# Recognition of an XRE family regulator by an antibody Fv

The target is a bacterial transcriptional regulator of the XRE family, whose members typically bind DNA through a helix-turn-helix motif. Its site is a largely helical surface rich in basic side chains.

Target sequence: MAVSYRKLWKLLIDKDMKKKDLRLSSRISTNALAKLGKNERVTTDVIDKICCALNCDVGDIMEIVDEEQNNTVQGGAVDEHRPS

Starting Fv: VH: EVQLVESGGGLIQPGGSLRLSCAASGLTVSRSSLHWVRQAPGKGLEWVSVLWDDGDTNYADSVKGRFTISRNNSKNTLYLQMNSLRAEDTAIYYCARFSDDPLDSWGQGTLVTVSS VL: DIQMTQSPSSVSASVGDRVTITCRASQGIDDDLAWYQQKPGKAPQLLIYAADKLQSGVPPRFSGSGSGTDFTLTITSLQPEDFASYYCQQNYDLSPLTFGGGTKVEIK

Predicted structure:
């Protein structure tokens, strides 16, 4: 099981926000933003800051998914998430 | 106005060491994400390393274990310690600032030549 | 790692020509693509970010387009100062940042 932040990116689109707008309004580091983009784990402090900035709850920005859905094939020119 | 000035390049034999410096003005090194990018003579651009605004680091596989990125906040200066240098490390080394999207500020580079 | 394939590797053109450079990512990168201009003996300079947005001070003859995997830089009326090398770069995955192989635009 792995974390996915695809809900976060959809929420930014719905709010007409870019990733940099999120970083500046939530005051998270650029490293934290890079980790979110890779579906890597971040601290709950980061999640708190994002939810505060977007006026939402954790379930609005993250979900736990099957690792096959979240994985990216490296070095093969293929970008896919495997289904469960 | 952001300015980045690299120094410390030179001619070194394989296996040798050099430390590159990138003196910054118009930005605060401790609050910035700063990268080293290199360019071999007549070749393209290759990412080397990042020092993130939270102090974390990442390295290209080709330099892991040999290069160390660091900073001195009181001097507002980024460093690249390069050990166990190889001929393929010969390049112009640029420091560059990441500003949420692209590398929007670059230094003029410093040449490192690794040759017998 | 995300590979960036840039073409052509070089182009010979005259002042006033239209020049098109393409860049293809090995996976979807949304609009997280930048273009850099590098004049001989100089550092790269940011030209376009977010695929189609011009950096401050960049002349409007430069334009970028594309999203996902296929991206294009266009110079609509080549000027003498535009003879340079151009690089695309993805910033979808921030470590490593990866660059296209470059395109040298030369005087015909």
């Amino acid at each position: 099981m792995a974390v996915s932040y695809r809900k976060l990116w959809k929420l930014l689109i719905d709010k007409d926000m870019k990733k940099k707008d999120l970083r500046l309004s939530s005051r998270i580091s650029t490293n934290a933003l890079a980790k979110l983009g890779k579906n890597e784990r971040v601290t709950t402090d980061v999640i708190d800051k994002i939810c505060c900035a977007l006026n939402c709850d954790v379930g609005d920005i993250m979900e736990i998914v099957d690792e096959e859905q979240n994985n990216t094939v490296q070095g093969g020119a293929v970008d896919e998430h495997r289904p469960s | 106005e952001v300015q980045l000035v690299e120094s410390g390049g030179g001619l070194i034999q394989p296996g040798g060491s050099l430390r590159l410096s990138c003196a910054a003005s118009g930005l605060t090194v401790s609050r910035s994400s700063l990268h080293w990018v290199r360019q071999a003579p007549g070749k393209g651009l290759e990412w080397v390393s990042v020092l993130w605004d939270d102090g974390d680091t990442n390295y290209a596989d080709s330099v892991k274990g040999r290069f160390t990125i660091s900073r001195n906040n009181s001097k507002n200066t980024l460093y690249l310690q390069m050990n166990s240098l190889r001929a393929e490390d010969t390049a112009i080394y640029y420091c560059a600032r990441f500003s949420d999207d692209p590398l929007d500020s670059w230094g003029q580079g410093t040449l490192v030549t690794v040759s017998s | 790692d995300i590979q960036m394939t840039q073409s052509p590797s070089s182009v010979s053109a005259s002042v006033g020509d239209r020049v098109t450079i393409t860049c293809r990512a090995s996976q979807g990168i949304d609009d997280d693509l930048a273009w850099y201009q590098q004049k001989p003996g100089k550092a790269p300079q940011l030209l376009i970010y977010a695929a189609d947005k011009l950096q401050s001070g960049v002349p409007p003859r430069f334009s970028g387009s594309g999203s996902g995997t296929d991206f294009t830089l266009t110079i609509t009326s080549l000027q003498p100062e535009d003879f340079a090398s151009y690089y695309c770069q993805q910033n979808y995955d921030l470590s490593p940042l990866t660059f296209g192989g470059g395109t040298k635009v030369e005087i015909k």

Numbering is sequential along each chain. The site comprises target M17 and K18 in a loop, and K19, K20, R23, L24, T30, N31, A34, K35 and K38 in helices. All structures and binding effects are computed and have not been tested experimentally. Each trial is compared with the parent, the best design up to that point.

## Light-chain Q27Y/L94F/S95Q

The light-chain Q27Y/L94F/S95Q variant is predicted to bind less tightly than the parent. In the parent, Q27 in CDR-L1 grazes target V78, while in CDR-L3, L94 rests against target A34 and S95 makes a backbone hydrogen bond with target K38. The variant cannot be placed reliably, so the cause is unresolved. The starting design remains the parent.

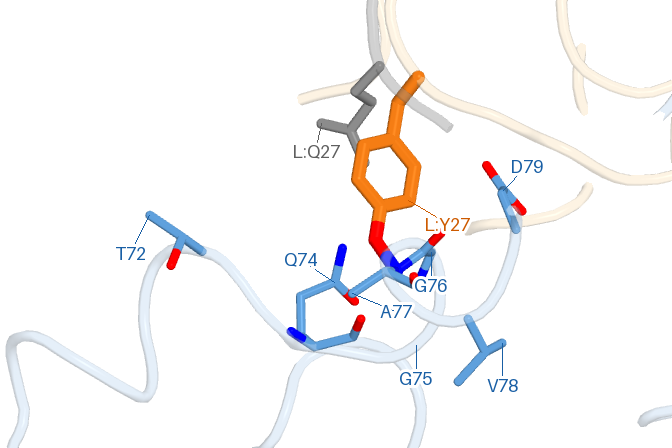
Light-chain Q27Y near target V78 and D79, with the old side chain gray, the new one orange and target residues blue. Only one of the repeated predictions is pictured each time, with dashes for its possible hydrogen bonds; a bond that most other predictions lack is treated as absent in the text.

## Heavy-chain S33D with light-chain D30E

With heavy-chain S33D and light-chain D30E installed, the Fv is expected to be a superior binder. Position 33 in CDR-H1 keeps its hydrogen bond to target T30. In CDR-L1, where D30 had no persistent contact, the longer E30 lies against target K18 and hydrogen-bonds to the target K19 backbone.

The pose also moves: light-chain Y92 gains a backbone hydrogen bond with target K19, light-chain L94 meets target T30, and heavy-chain D53 lets go of target S29 and T30. Glutamate's reach may help, but neither mutation is tested alone. Both are carried forward.

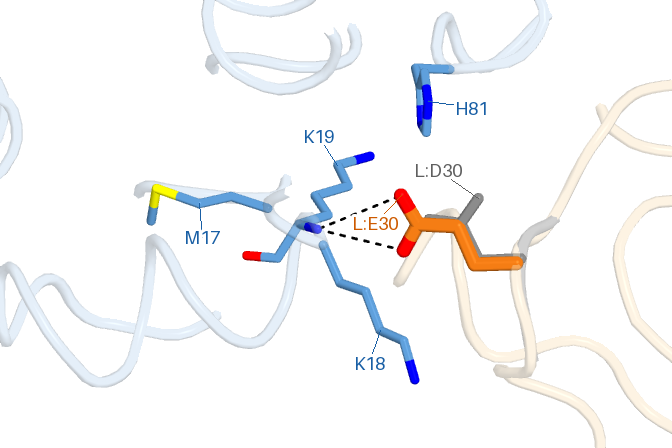
Light-chain D30E beside target K18 and K19, with the old binder superimposed on the new pose.

## Heavy-chain D101W with light-chain A50V/S95P

In the model, heavy-chain D101W with light-chain A50V/S95P boosts affinity. In CDR-H3, D101 only brushed target K20, whereas W101 packs against it, as an indole can against a lysine's methylene chain. V50 in CDR-L2 now skims the same lysine, and light-chain D31 gains a salt bridge to it. P95 preserves the backbone hydrogen bond with target K38, though light-chain L94 leaves target T30. Closer enclosure of K20 plausibly explains the gain, and all three mutations join the parent.

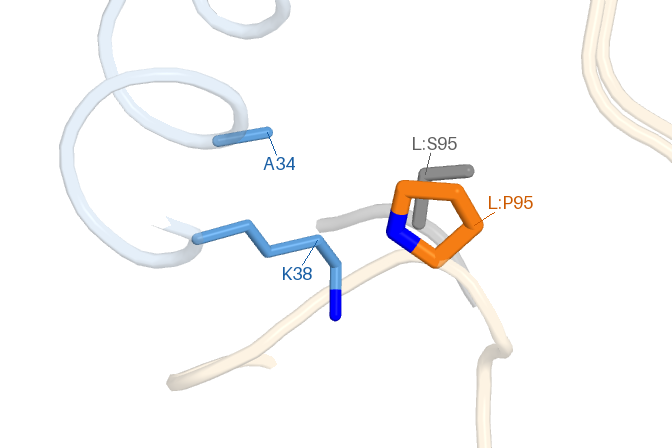
Light-chain S95P beside target A34 and K38.

## Light-chain V50T/P95V

Light-chain V50T/P95V is predicted to be roughly binding-neutral. T50 touches target K20 as lightly as the similarly shaped valine did. V95 trades a backbone hydrogen bond with target K38 for packing against it. Light-chain D93 switches its salt bridge from target K38 to K19, and light-chain L94 settles against target T30 and A34. These exchanges may cancel, and the parent is retained.

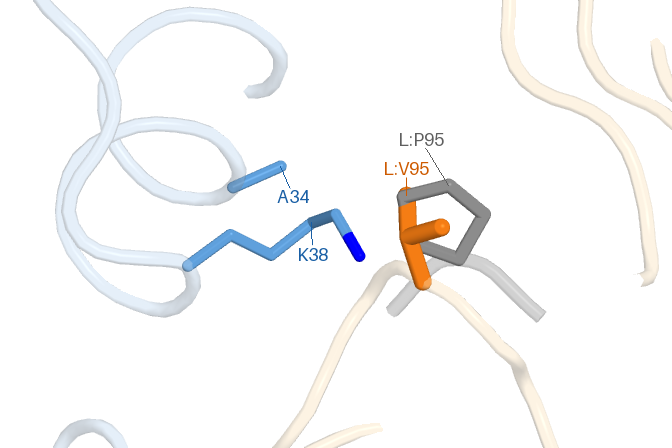
Light-chain P95V beside target A34 and K38.

## Heavy-chain W52F/D100E

When heavy-chain W52F/D100E is introduced, the modeled complex is weaker. W52 in CDR-H2 covers target T30, N31 and A34 and hydrogen-bonds to N31. Phenylalanine, smaller and without a ring NH, keeps only the packing on N31. In CDR-H3, E100 replaces the salt bridge to target R23 with a backbone hydrogen bond and packing on target L24. Light-chain D93 also loses its salt bridge to target K38. Either mutation could be responsible, and neither is kept.

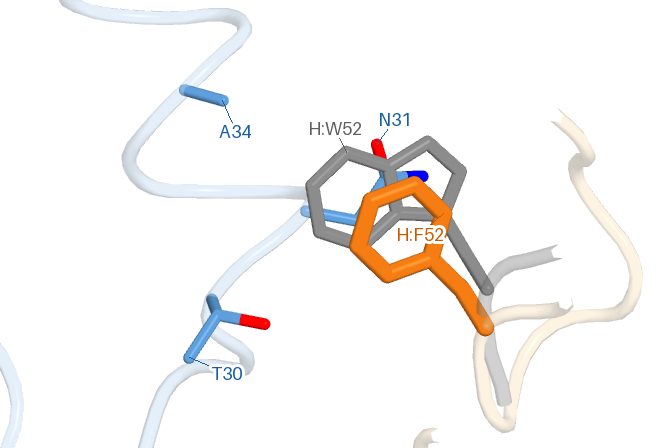
Heavy-chain W52F beside target T30, N31 and A34.

## Heavy-chain D100E with light-chain Y92N

Heavy-chain D100E with light-chain Y92N appears to boost predicted binding. This time E100 keeps the salt bridge to target R23. N92 in CDR-L3 retains tyrosine's packing and backbone hydrogen bond with target K19, and its amide adds a side-chain hydrogen bond. That bond may underlie the gain, although its effect is not isolated. Glutamate is evidently tolerated here, which casts suspicion on W52F in the preceding trial. Both mutations are adopted.

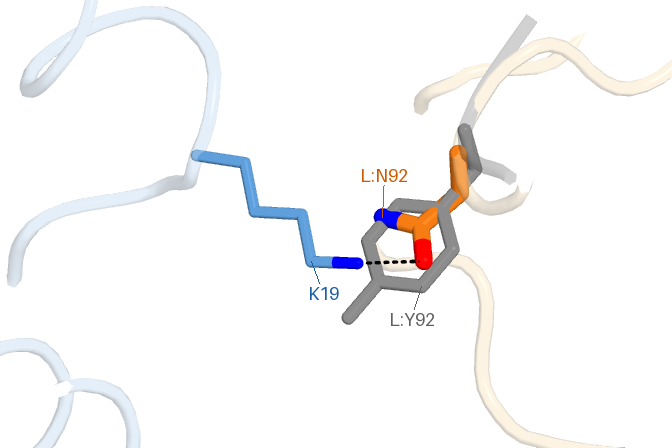
Light-chain Y92N beside target K19.

## Heavy-chain D53T with light-chain E30Y/D32W

The variant combining heavy-chain D53T with light-chain E30Y/D32W is expected to bind far less tightly than the parent. D53 in CDR-H2 had no lasting contact, but E30 engaged target K18 and K19, and D32 in CDR-L1 formed a salt bridge with target K20. No dependable pose emerges. Replacing carboxylates with bulky aromatics beside these lysines may cost both charge pairing and fit. The parent stands.

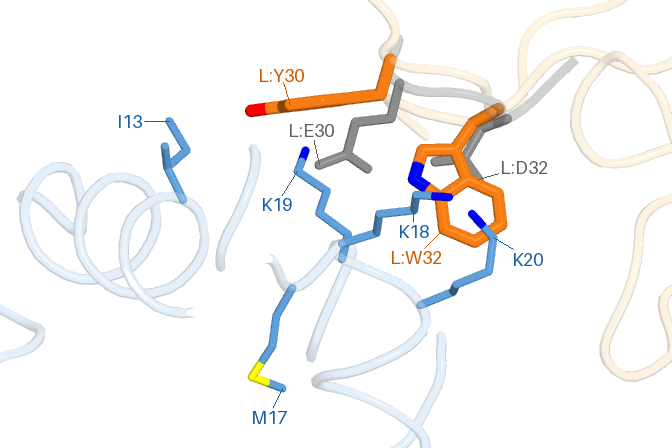
Light-chain E30Y/D32W near target K18, K19 and K20, with the variant superimposed on the earlier pose.

## Light-chain N92V

With light-chain N92V installed, the Fv is predicted to be a markedly inferior binder. N92 held target K19 through packing and through backbone and side-chain hydrogen bonds, and the variant's placement is uncertain. Loss of the amide seems an incomplete explanation, since tyrosine also supported a pose. Valine's branching near the backbone may disturb the loop. N92 stays.

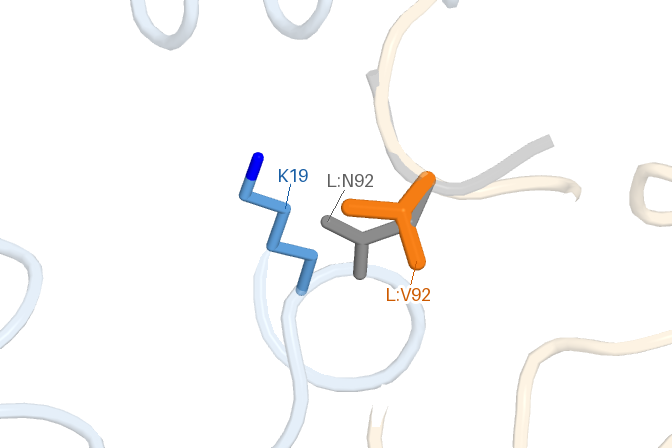
Light-chain N92V near target K19, with the variant superimposed on the earlier pose.

## Light-chain L94M

According to the model, light-chain L94M probably raises affinity. Leucine only grazed target A34 and K38, and methionine grazes these and target T30. A flexible, unbranched chain may fit this edge better, but such faint contacts do not really explain the gain. M94 is carried forward.

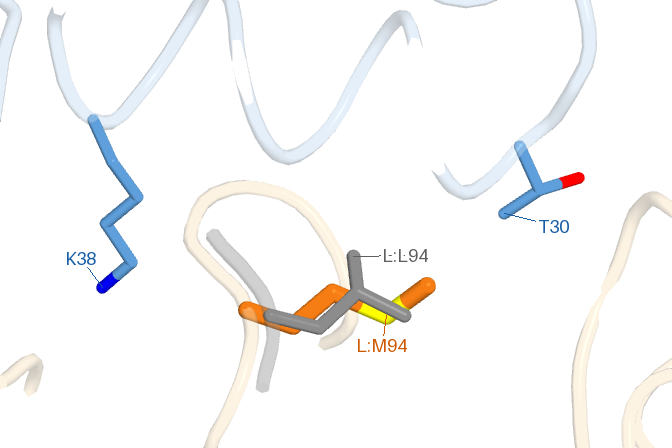
Light-chain L94M beside target T30 and K38.

## Light-chain D31E/D32W/N92P

Light-chain D31E/D32W/N92P is a large computed loss for binding. In the parent, D31 in CDR-L1 forms salt bridges with target K18 and K20, D32 pairs with K20, and N92 holds target K19. The variant has no reliable pose. E31 preserves charge, but tryptophan removes a carboxylate and proline constrains the backbone, so several causes are possible. The mutations are discarded.

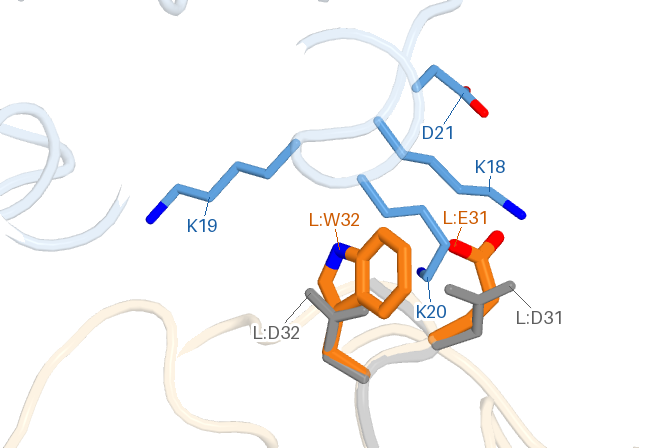
Light-chain D31E/D32W near target K18, K19 and K20, with the variant superimposed on the earlier pose.

## Light-chain D31N/D93P

When light-chain D31N/D93P is introduced, the predicted complex is much weaker. The mutations remove the charges that paired D31 with target K18 and K20, and D93 in CDR-L3 with target K38. The model finds no convincing placement. Lost ion pairs are a likely cause, though proline could also distort its loop. The parent is unchanged.

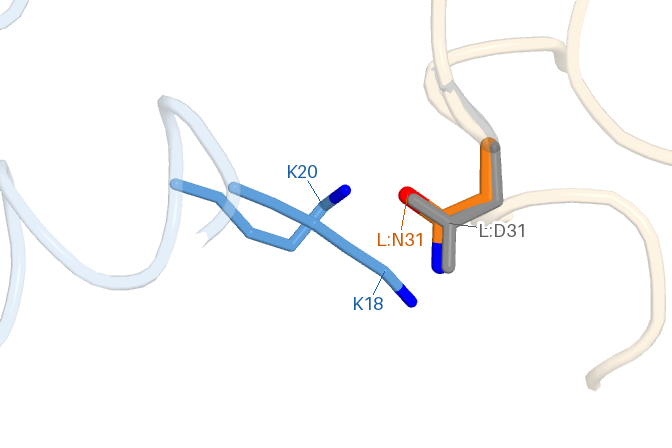
Light-chain D31N near target K18 and K20, with the variant superimposed on the earlier pose.

## Light-chain D32N

Light-chain D32N appears to compromise modeled binding severely. The salt bridge to target K20 dwindles to a glancing contact, and a hydrogen bond gained between heavy-chain D33 and target T30 does not compensate. Because asparagine nearly matches aspartate in shape, this single mutation points to the negative charge as what matters. D32 stays.

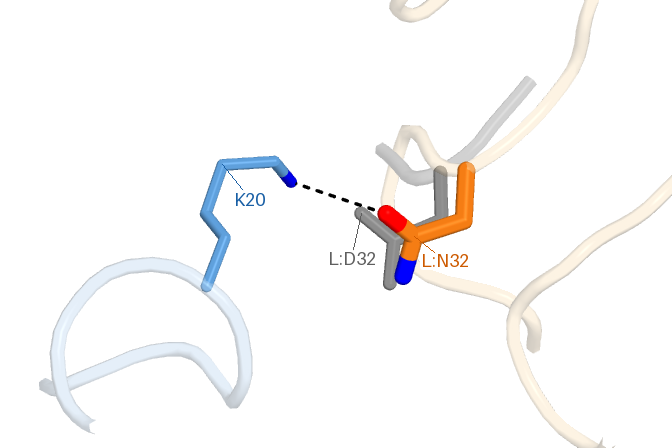
Light-chain D32N beside target K20.

## Heavy-chain W52H

Taken alone, heavy-chain W52H is expected to bind far less tightly than the parent. Tryptophan spanned target T30, N31 and A34 and hydrogen-bonded to N31, whereas the histidine variant cannot be positioned with confidence. Histidine can also donate a hydrogen bond, so the indole's size and reach probably matter, consistent with the packing that phenylalanine lost. W52 is retained.

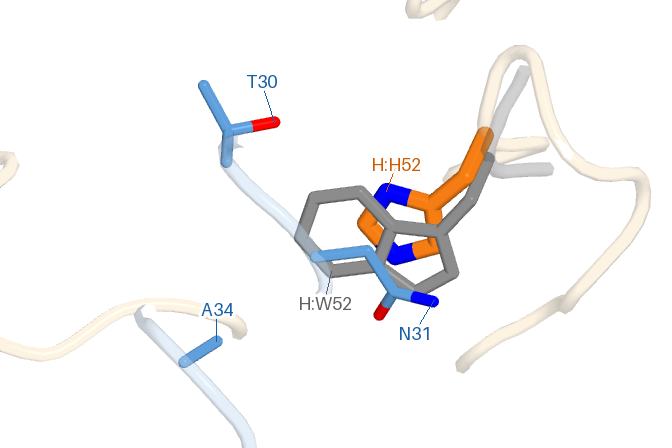
Heavy-chain W52H beside target T30, N31 and A34.

## Heavy-chain E100I with light-chain P95Y

With heavy-chain E100I and light-chain P95Y installed, the Fv is predicted to be a far poorer binder. I100 has only a backbone hydrogen bond with target R23 in place of the salt bridge. Y95 keeps the backbone bond with target K38, packs against A34 and K38, and hydrogen-bonds to target E40.

Heavy-chain D33 and light-chain M94 also gain contacts, but light-chain N92 loses its backbone bond with target K19. The losses at R23 and K19 may outweigh the added contacts. Neither mutation is kept.

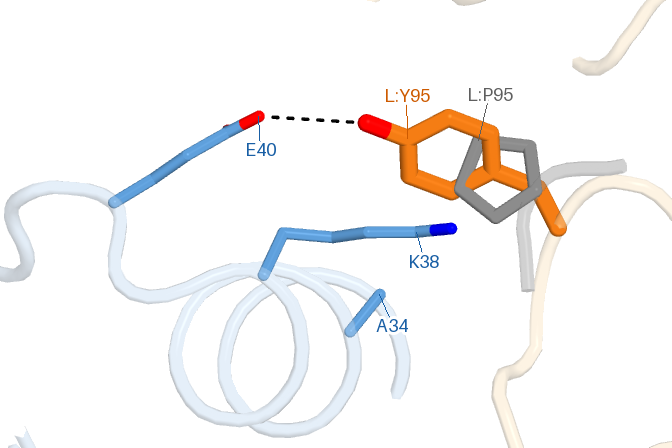
Light-chain P95Y beside target A34, K38 and E40.

## Heavy-chain W52Y/D54S with light-chain E30I

In the model, heavy-chain W52Y/D54S with light-chain E30I sharply lowers affinity. In the parent, W52 and D54 in CDR-H2 both hydrogen-bond to target N31, while E30 engages target K18 and K19. No trustworthy pose results. Disturbing both patches together may be too costly, but the individual effects are unknown. The parent is retained.

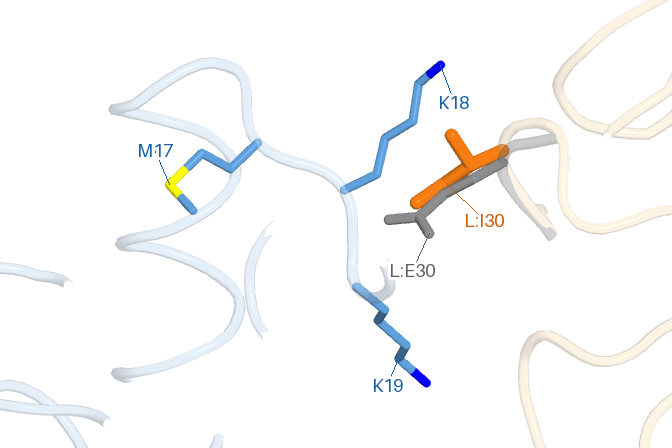
Light-chain E30I near target M17, K18 and K19, with the variant superimposed on the earlier pose.

## The resulting design

The best design carries heavy-chain S33D/D100E/D101W and light-chain D30E/A50V/Y92N/L94M/S95P. It has a confidently modeled interface and is predicted to bind far better than the starting Fv.

Final Fv: VH: EVQLVESGGGLIQPGGSLRLSCAASGLTVSRSDLHWVRQAPGKGLEWVSVLWDDGDTNYADSVKGRFTISRNNSKNTLYLQMNSLRAEDTAIYYCARFSEWPLDSWGQGTLVTVSS VL: DIQMTQSPSSVSASVGDRVTITCRASQGIEDDLAWYQQKPGKAPQLLIYVADKLQSGVPPRFSGSGSGTDFTLTITSLQPEDFASYYCQQNNDMPPLTFGGGTKVEIK

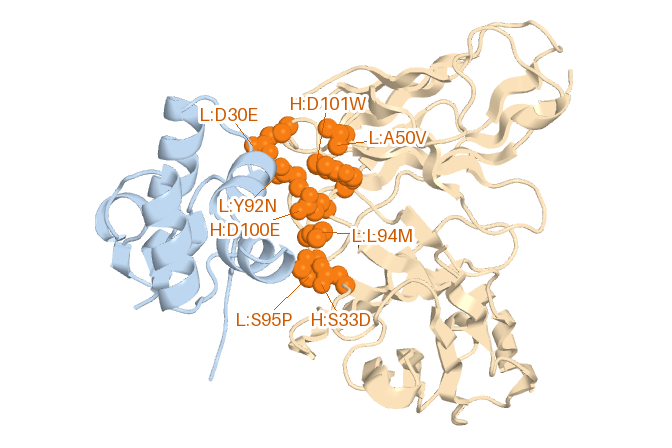
The final complex, with the target pale blue, the binder pale orange and side chains that differ from the start shown as orange spheres.

## What the target asks of a binder

The predictions favor carboxylates facing the target's basic residues: light-chain E30, D31 and D32 along K18 to K20, light-chain D93 at K38, and heavy-chain E100 at R23. They also favor heavy-chain W101 and light-chain V50 flanking target K20, and an amide at light-chain 92 against target K19.

Around target T30, N31 and A34, they favor tryptophan at heavy-chain 52, supported by heavy-chain F98 on T30, D54 at N31, and D56 at N31 and K35. Methionine is preferred to leucine at light-chain 94, while light-chain 50 and 95 allow some latitude.

The clearest changes to avoid, each tested alone, are neutralizing light-chain D32, placing valine at light-chain 92 and shrinking heavy-chain W52 to histidine. Combinations that remove salt bridges to the target also fare poorly in the predictions, even when they add contacts elsewhere.